User: The target is a bacterial DUF2344 domain-containing protein: MGQVKYTYRFDFAKGGPSIYISHLDLLRLLGRAARRAELPVVLTEGFHPRMKIKLFRAVKLGVEADCETGEIVLKERRNENDIRKSWQKELPAGIVIQRLTFIP
The starting binder is a nanobody: QVKLQQSGGGLVQPGGSLRLSCAASESIYNYPAPGWYRQAPGNQRELVATINIFGRTKYADSVKGRFTISRDNAKNTVYLQMNNLEPGDTAVYYCNLGRRTGGSPKDDYWGQGTQVTVSS

In silico complex, binder last:
Amino acid sequence: MGQVKYTYRFDFAKGGPSIYISHLDLLRLLGRAARRAELPVVLTEGFHPRMKIKLFRAVKLGVEADCETGEIVLKERRNENDIRKSWQKELPAGIVIQRLTFIP
Amino acid sequence: QVKLQQSGGGLVQPGGSLRLSCAASESIYNYPAPGWYRQAPGNQRELVATINIFGRTKYADSVKGRFTISRDNAKNTVYLQMNNLEPGDTAVYYCNLGRRTGGSPKDDYWGQGTQVTVSS
């Protein structure tokens, strides 16, 4: 029996105080913030499990990005606005989760 | 579903000023590029101004230096201050919250429109 997975697509922006965060640093920040928000993120399989968070495009260091998209996978269904609010609370200024939508 | 209520507008003389408001029924923080568009009779709707979540603004060349877009996230409202108005600014003005990357067309919400008439 496979583990149930709940995929959410999120829109995000990077800029202002966080304009100089690299793509890899952004992924690390998103994952750490999700852990601090106690989001039940699914882990990847393999020797080095990682939280299932992906960004659809690389976000360049020093470049404002205000229309980007990613996905996060949770072990349990949660209200989209609750995910966004709790995740946002743990993120630094200039990293903004704008909208989050469940993907059936 | 977001509802947008516009206010302001009306008849002014050339050189006059007006302030347009667009109040949203929910937080505008979630929308990347709230803005104003206008349409004169017989013309296509054109961009006037947008403001993104970080305060970066865009203006049509025809309004630069005369119009100022701003947002108040606490009031869920977008404003357009229009100074030094010209007869060519006569149009119906519409607010829009902007379309998100990866969003659907139904996320593209428009206000009801506000008439602005610049006439001596």
Where do they meet?

Reply: The binder's CDR loops cover target strands carrying Asp11, Val96, Gln98 and Arg99, and loops carrying Gly15, Glu64 and Asp66. Numbering is sequential along each chain. All structures and outcomes here are computed, not measured.

User: What does histidine in place of the binder's Phe54 do?

Reply: Phe54, in CDR2, rests against target Ala13, Lys14, Gly15, Glu64 and Gly94. The variant underperforms in silico, with no reliable pose. A smaller, more polar ring probably covers this patch poorly.

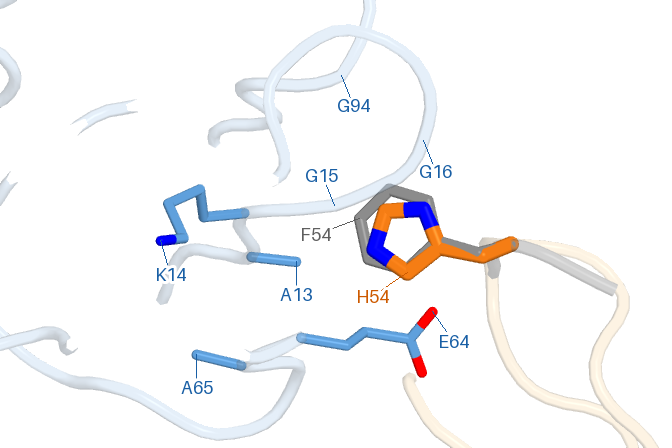
Histidine (orange) overlaid on Phe54 (gray), near target Ala13, Lys14 and Gly15 (blue). The close-ups each come from a single predicted structure, whose polar contacts are dashed; a bond that most other predictions lack is treated as absent in the text.

User: And phenylalanine in place of Tyr29, with glycine in place of Phe54?

Reply: Tyr29, in CDR1, lies against target Val96. This pair underperforms the incumbent, still the starting design, and its placement is uncertain. Losing the ring at 54 is a plausible cause, though untested alone.

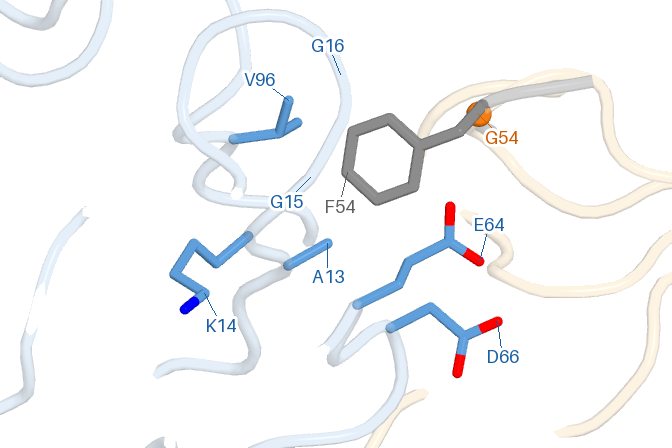
Glycine overlaid at 54, near target Ala13 and Gly15.

User: Glycine in place of Asn30, with methionine in place of Phe54?

Reply: Asn30 contacts target Gln98. The variant underperforms and has no dependable pose. Flexible methionine may not replace a flat ring, or glycine may loosen CDR1.

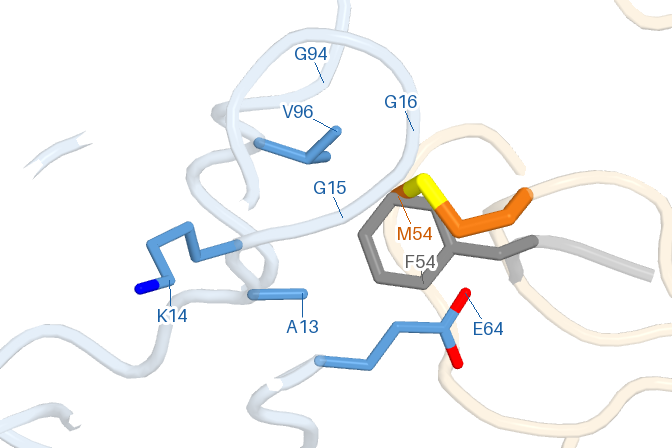
Methionine at 54, near target Lys14 and Val96.

User: Glutamine in place of Asn52?

Reply: This CDR2 asparagine hydrogen-bonds to target Glu64 and Asp66. Glutamine underperforms, leaving the pose unresolved. Its extra carbon may push the amide out of position.

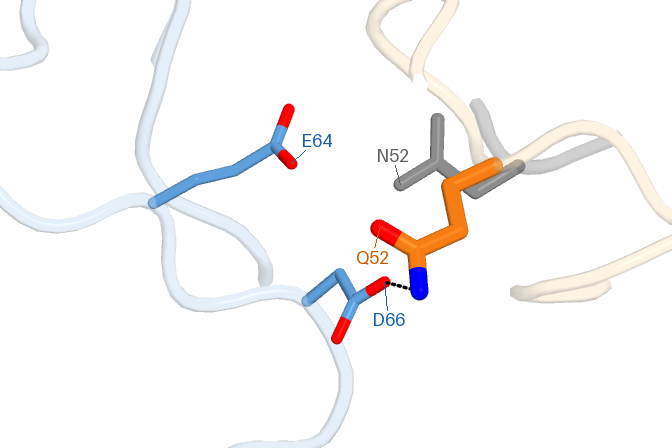
Glutamine at 52, beside target Glu64 and Asp66.

User: Aspartate in place of Tyr29, with isoleucine in place of Lys106?

Reply: Tyr29 leans on target Val96, while Lys106, in CDR3, has no stable contact. The variant outperforms in silico and becomes the incumbent. Asp29 only grazes target Gln98 and Ile106 finds no steady partner, so contacts leave the gain unexplained.

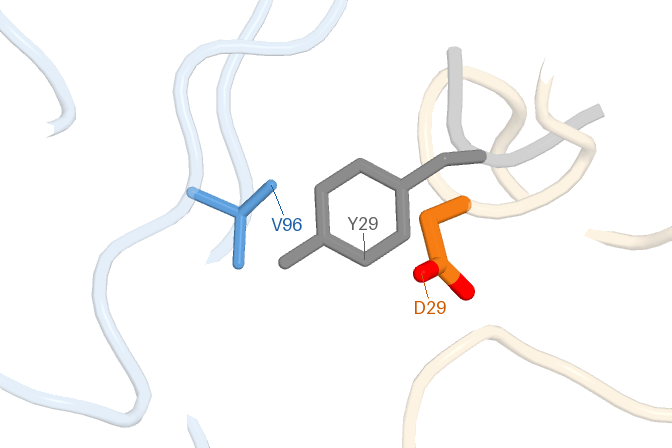
Aspartate at 29, with target Val96.

User: Threonine in place of Arg100?

Reply: Arg100, in CDR3, forms a salt bridge with target Asp11 but also presses against the target's like-charged Arg99. The variant roughly ties, so the incumbent stays. Thr100 just brushes Asp11; lost attraction and relieved repulsion may cancel.

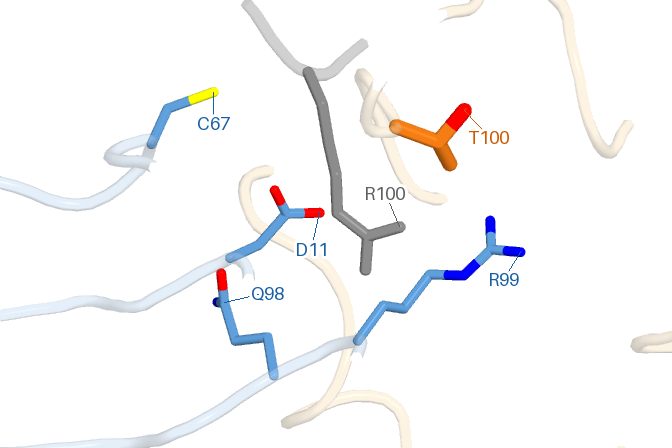
Threonine at 100, near target Asp11 and Arg99.

User: Phenylalanine in place of Asn30, with asparagine in place of the binder's Arg99?

Reply: Asn30 meets target Gln98, and binder Arg99 skims target Cys67. Performance is about level, and neither mutation is kept. Phe30 reaches target Arg84, Asn99 has no lasting contact, and binder Phe54 leaves target Gly94. Gains may offset losses.

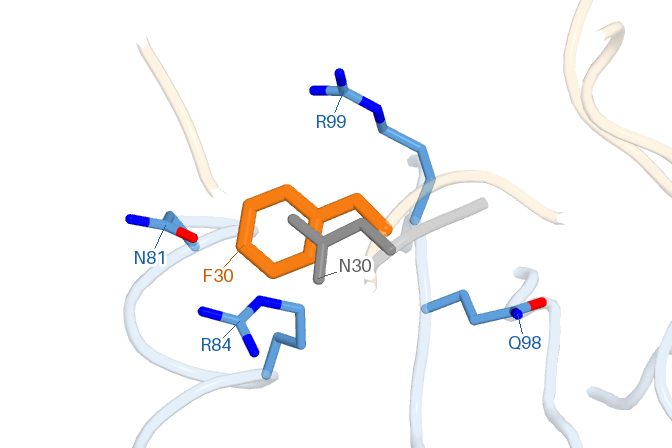
Phenylalanine at 30, near target Arg84 and Gln98.

User: Threonine in place of Pro32?

Reply: Pro32, in CDR1, sits against target Cys67. Threonine underperforms, without a trustworthy pose. Proline's rigid ring may hold the loop in shape.

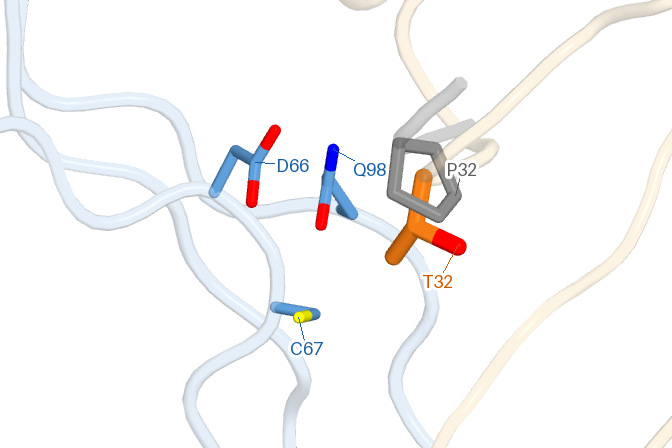
Threonine at 32, near target Asp66 and Cys67.

User: Aspartate in place of Ile53?

Reply: Ile53, in CDR2, makes a hydrophobic contact with target Val96. The variant underperforms by a wide margin and cannot be placed reliably. Burying a charge against valine is probably costly.

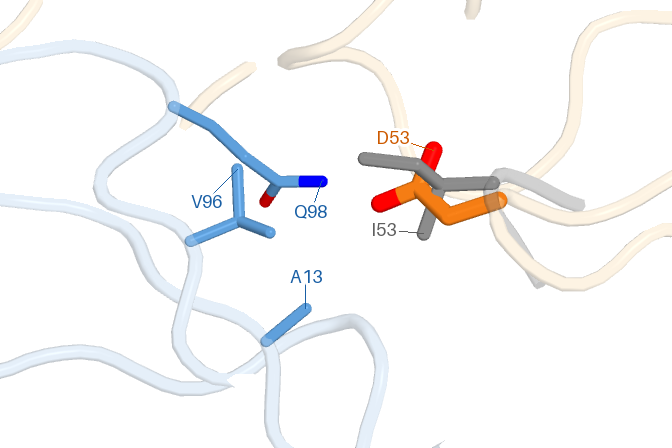
Aspartate overlaid at 53, near target Val96.

User: Histidine in place of Gly98, with lysine in place of Arg100?

Reply: Gly98 has no regular contact, while Arg100 pairs with target Asp11 close to target Arg99. Together the mutations outperform the incumbent, and both carry forward. His98 has no steady partner and Lys100 merely grazes target Cys67. However, binder Arg99 now meets target Asp11, Pro32 reaches target Asp66, and Asp29 gains a backbone hydrogen bond to target Gln98. The benefit seems indirect, perhaps through loop rearrangement.

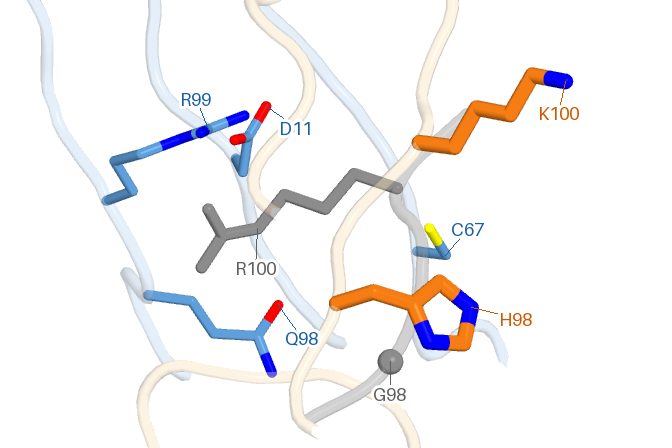
Lysine at 100 and histidine at 98, near target Asp11 and Cys67.

User: Alanine in place of Asn30, with glutamate in place of Asp107?

Reply: Asn30 now only brushes target Arg84 and Gln98; Asp107, in CDR3, forms a salt bridge with target Arg99. This variant outperforms and takes over as incumbent. Ala30 nestles against that arginine, Glu107 keeps the bridge, and binder Ser104 gains a hydrogen bond to target Arg9. Either the smaller residue or the longer acid could improve the fit.

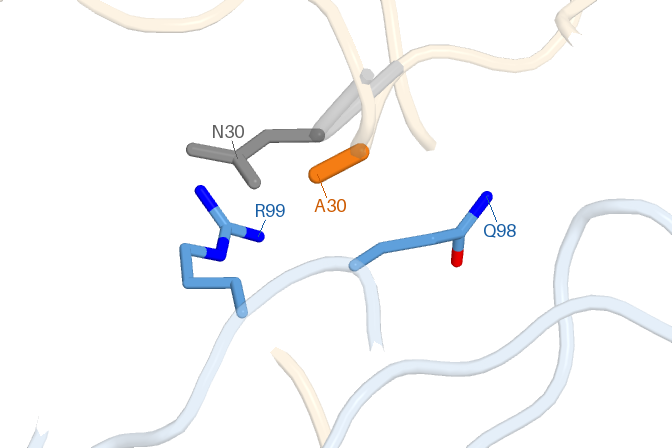
Alanine at 30, old binder overlaid, near target Gln98 and Arg99.

User: Asparagine in place of Pro32, with arginine in place of Asn52?

Reply: Pro32 contacts target Asp66 and Cys67, and Asn52 hydrogen-bonds to target Glu64 and Asp66. The combination underperforms. Arg52 forms salt bridges with both acids and neighboring CDR2 residues gain contacts, but Asn32 keeps only Cys67. Binder Arg99 loses target Cys67 and Glu68, and Ala30 loses target Arg99. These losses may outweigh the bridges.

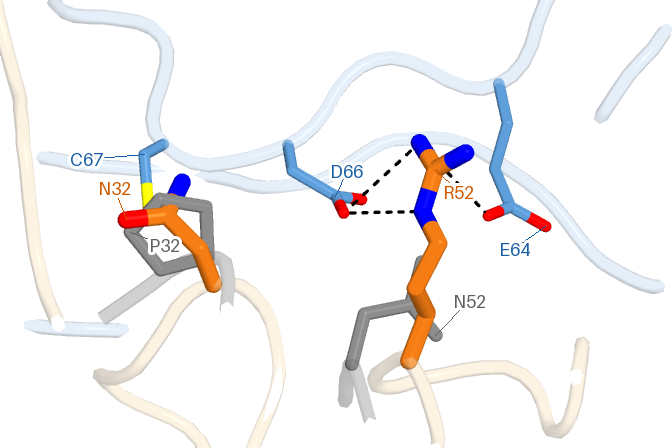
Arginine at 52 and asparagine at 32, near target Glu64, Asp66 and Cys67.

User: Glycine in place of the binder's Arg99, with aspartate in place of Gly102?

Reply: Binder Arg99 now forms a salt bridge with target Asp11, rests on Cys67, and hydrogen-bonds to Gln98 and the Glu68 backbone. Gly102 skims target Phe56 and Thr69. The variant underperforms heavily, with no credible pose. Removing the arginine's network is a likely cause, though Asp102 may contribute.

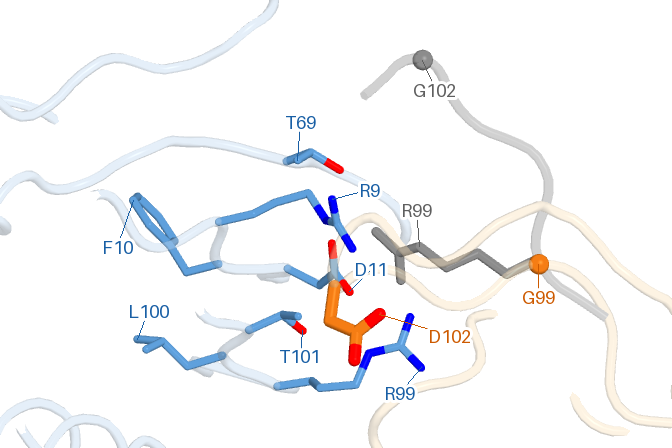
Glycine at 99 and aspartate at 102, overlaid near target Asp11 and Thr69.

User: Alanine in place of Phe54, with arginine in place of Ser104?

Reply: Phe54 covers its patch, now including target Val96; Ser104 hydrogen-bonds to target Arg9 and Asp11. This pair underperforms severely, and its pose is uncertain. Alanine would leave the patch exposed, while arginine could repel Arg9.

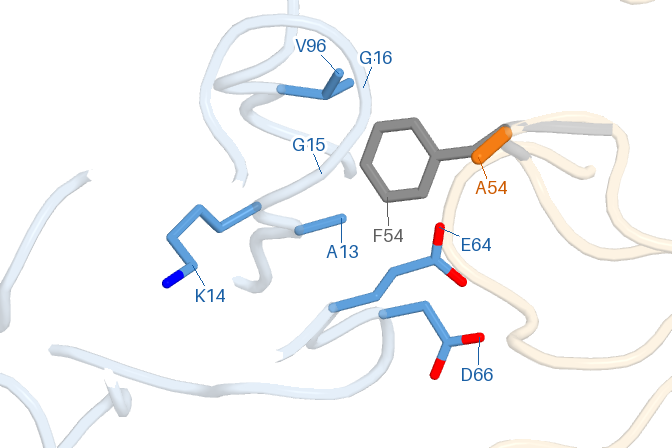
Alanine overlaid at 54, near target Gly15 and Val96.

User: Asparagine in place of Pro32, alone?

Reply: Pro32 spans target Asp66 and Cys67. The variant underperforms, and Asn32 touches only Cys67. As with threonine, lost rigidity may matter. This mutation could thus explain the earlier setback without implicating Arg52.

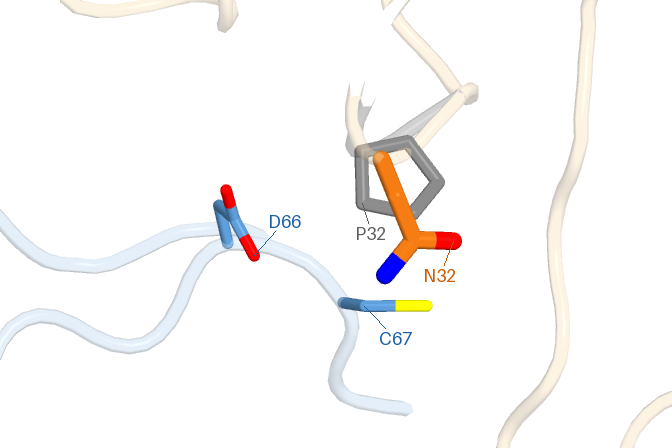
Asparagine at 32, beside target Asp66 and Cys67.

User: Serine in place of Gly102?

Reply: Gly102, in CDR3, lightly touches target Phe56 and Thr69. Serine outperforms in silico, giving a new incumbent. It settles against target Arg57, binder Arg99 gains a hydrogen bond to target Thr69, and Pro105 meets target Arg9, although Ser104 loses its bond there. Serine may steady the loop while adding contact.

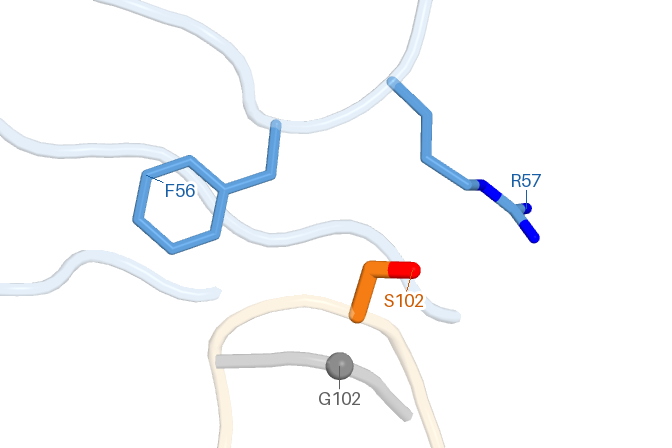
Serine at 102, near target Phe56 and Arg57.

User: Asparagine in place of Pro32, with lysine in place of Ser104?

Reply: Pro32 still contacts target Asp66 and Cys67, while Ser104 grazes target Arg9, Asp11 and Thr69. The variant underperforms badly. Asn32 keeps only Cys67, and Lys104 lies against Arg9. Binder Tyr31, Asn52 and Arg99 lose hydrogen bonds to target Arg99, Asp66 and Thr69, respectively. Charge repulsion may compound the loss of proline.

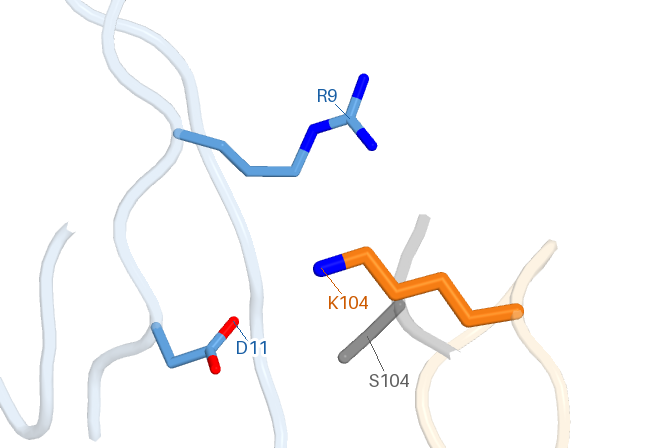
Lysine at 104, old binder overlaid, near target Arg9 and Asp11.

User: Arginine in place of Ala30, with aspartate in place of Phe54?

Reply: Ala30 adjoins target Arg99, and Phe54 covers the patch around target Gly15 and Glu64. The result underperforms by a long way, with no reliable placement. Each mutation would put like charges together, so either could be responsible.

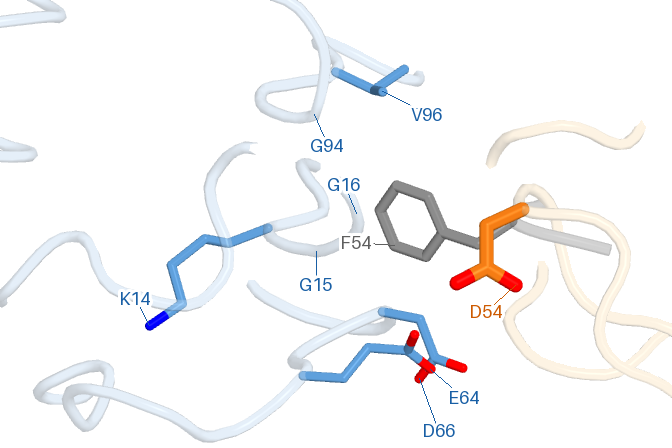
Aspartate overlaid at 54, near target Gly15 and Glu64.

User: Which design is best overall?

Reply: The Ser102 variant, which also carries Asp29, Ala30, His98, Lys100, Ile106 and Glu107. It far outperforms the start in silico, with a confidently predicted interface.

Its sequence is: QVKLQQSGGGLVQPGGSLRLSCAASESIDAYPAPGWYRQAPGNQRELVATINIFGRTKYADSVKGRFTISRDNAKNTVYLQMNNLEPGDTAVYYCNLHRKTSGSPIEDYWGQGTQVTVSS

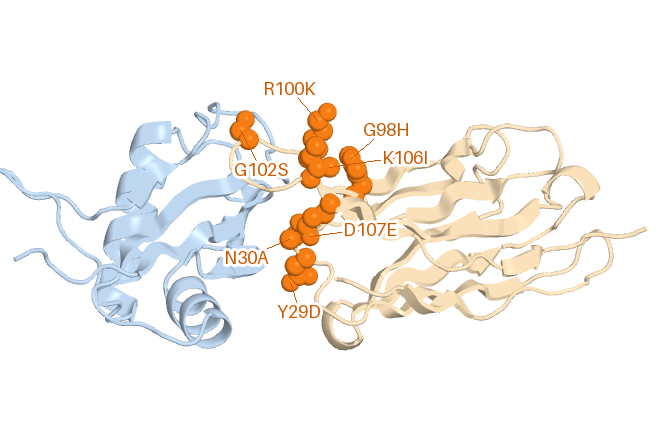
The final complex, target pale blue and binder pale orange, with mutated side chains as orange spheres.

User: What does this target want from a binder?

Reply: In CDR2, the predictions favor phenylalanine at 54 over the patch around target Gly15, hydrophobic isoleucine at 53 against Val96, asparagine at 52 bonding to Glu64 and Asp66, and arginine at 56, never varied, pairing with Glu64.

In CDR3, they favor arginine at 99 reaching target Asp11, serine at 102 beside Arg57, and an acid at 107 facing target Arg99. In CDR1, they favor proline at 32, with Ala30 and Tyr31 meeting that same arginine.

They argue against replacing Phe54 or Pro32, putting an acid at 53, or lengthening Asn52 to glutamine. Positive side chains at 30 or 104, beside the target's arginines, also look best avoided, though that evidence comes only from paired mutations.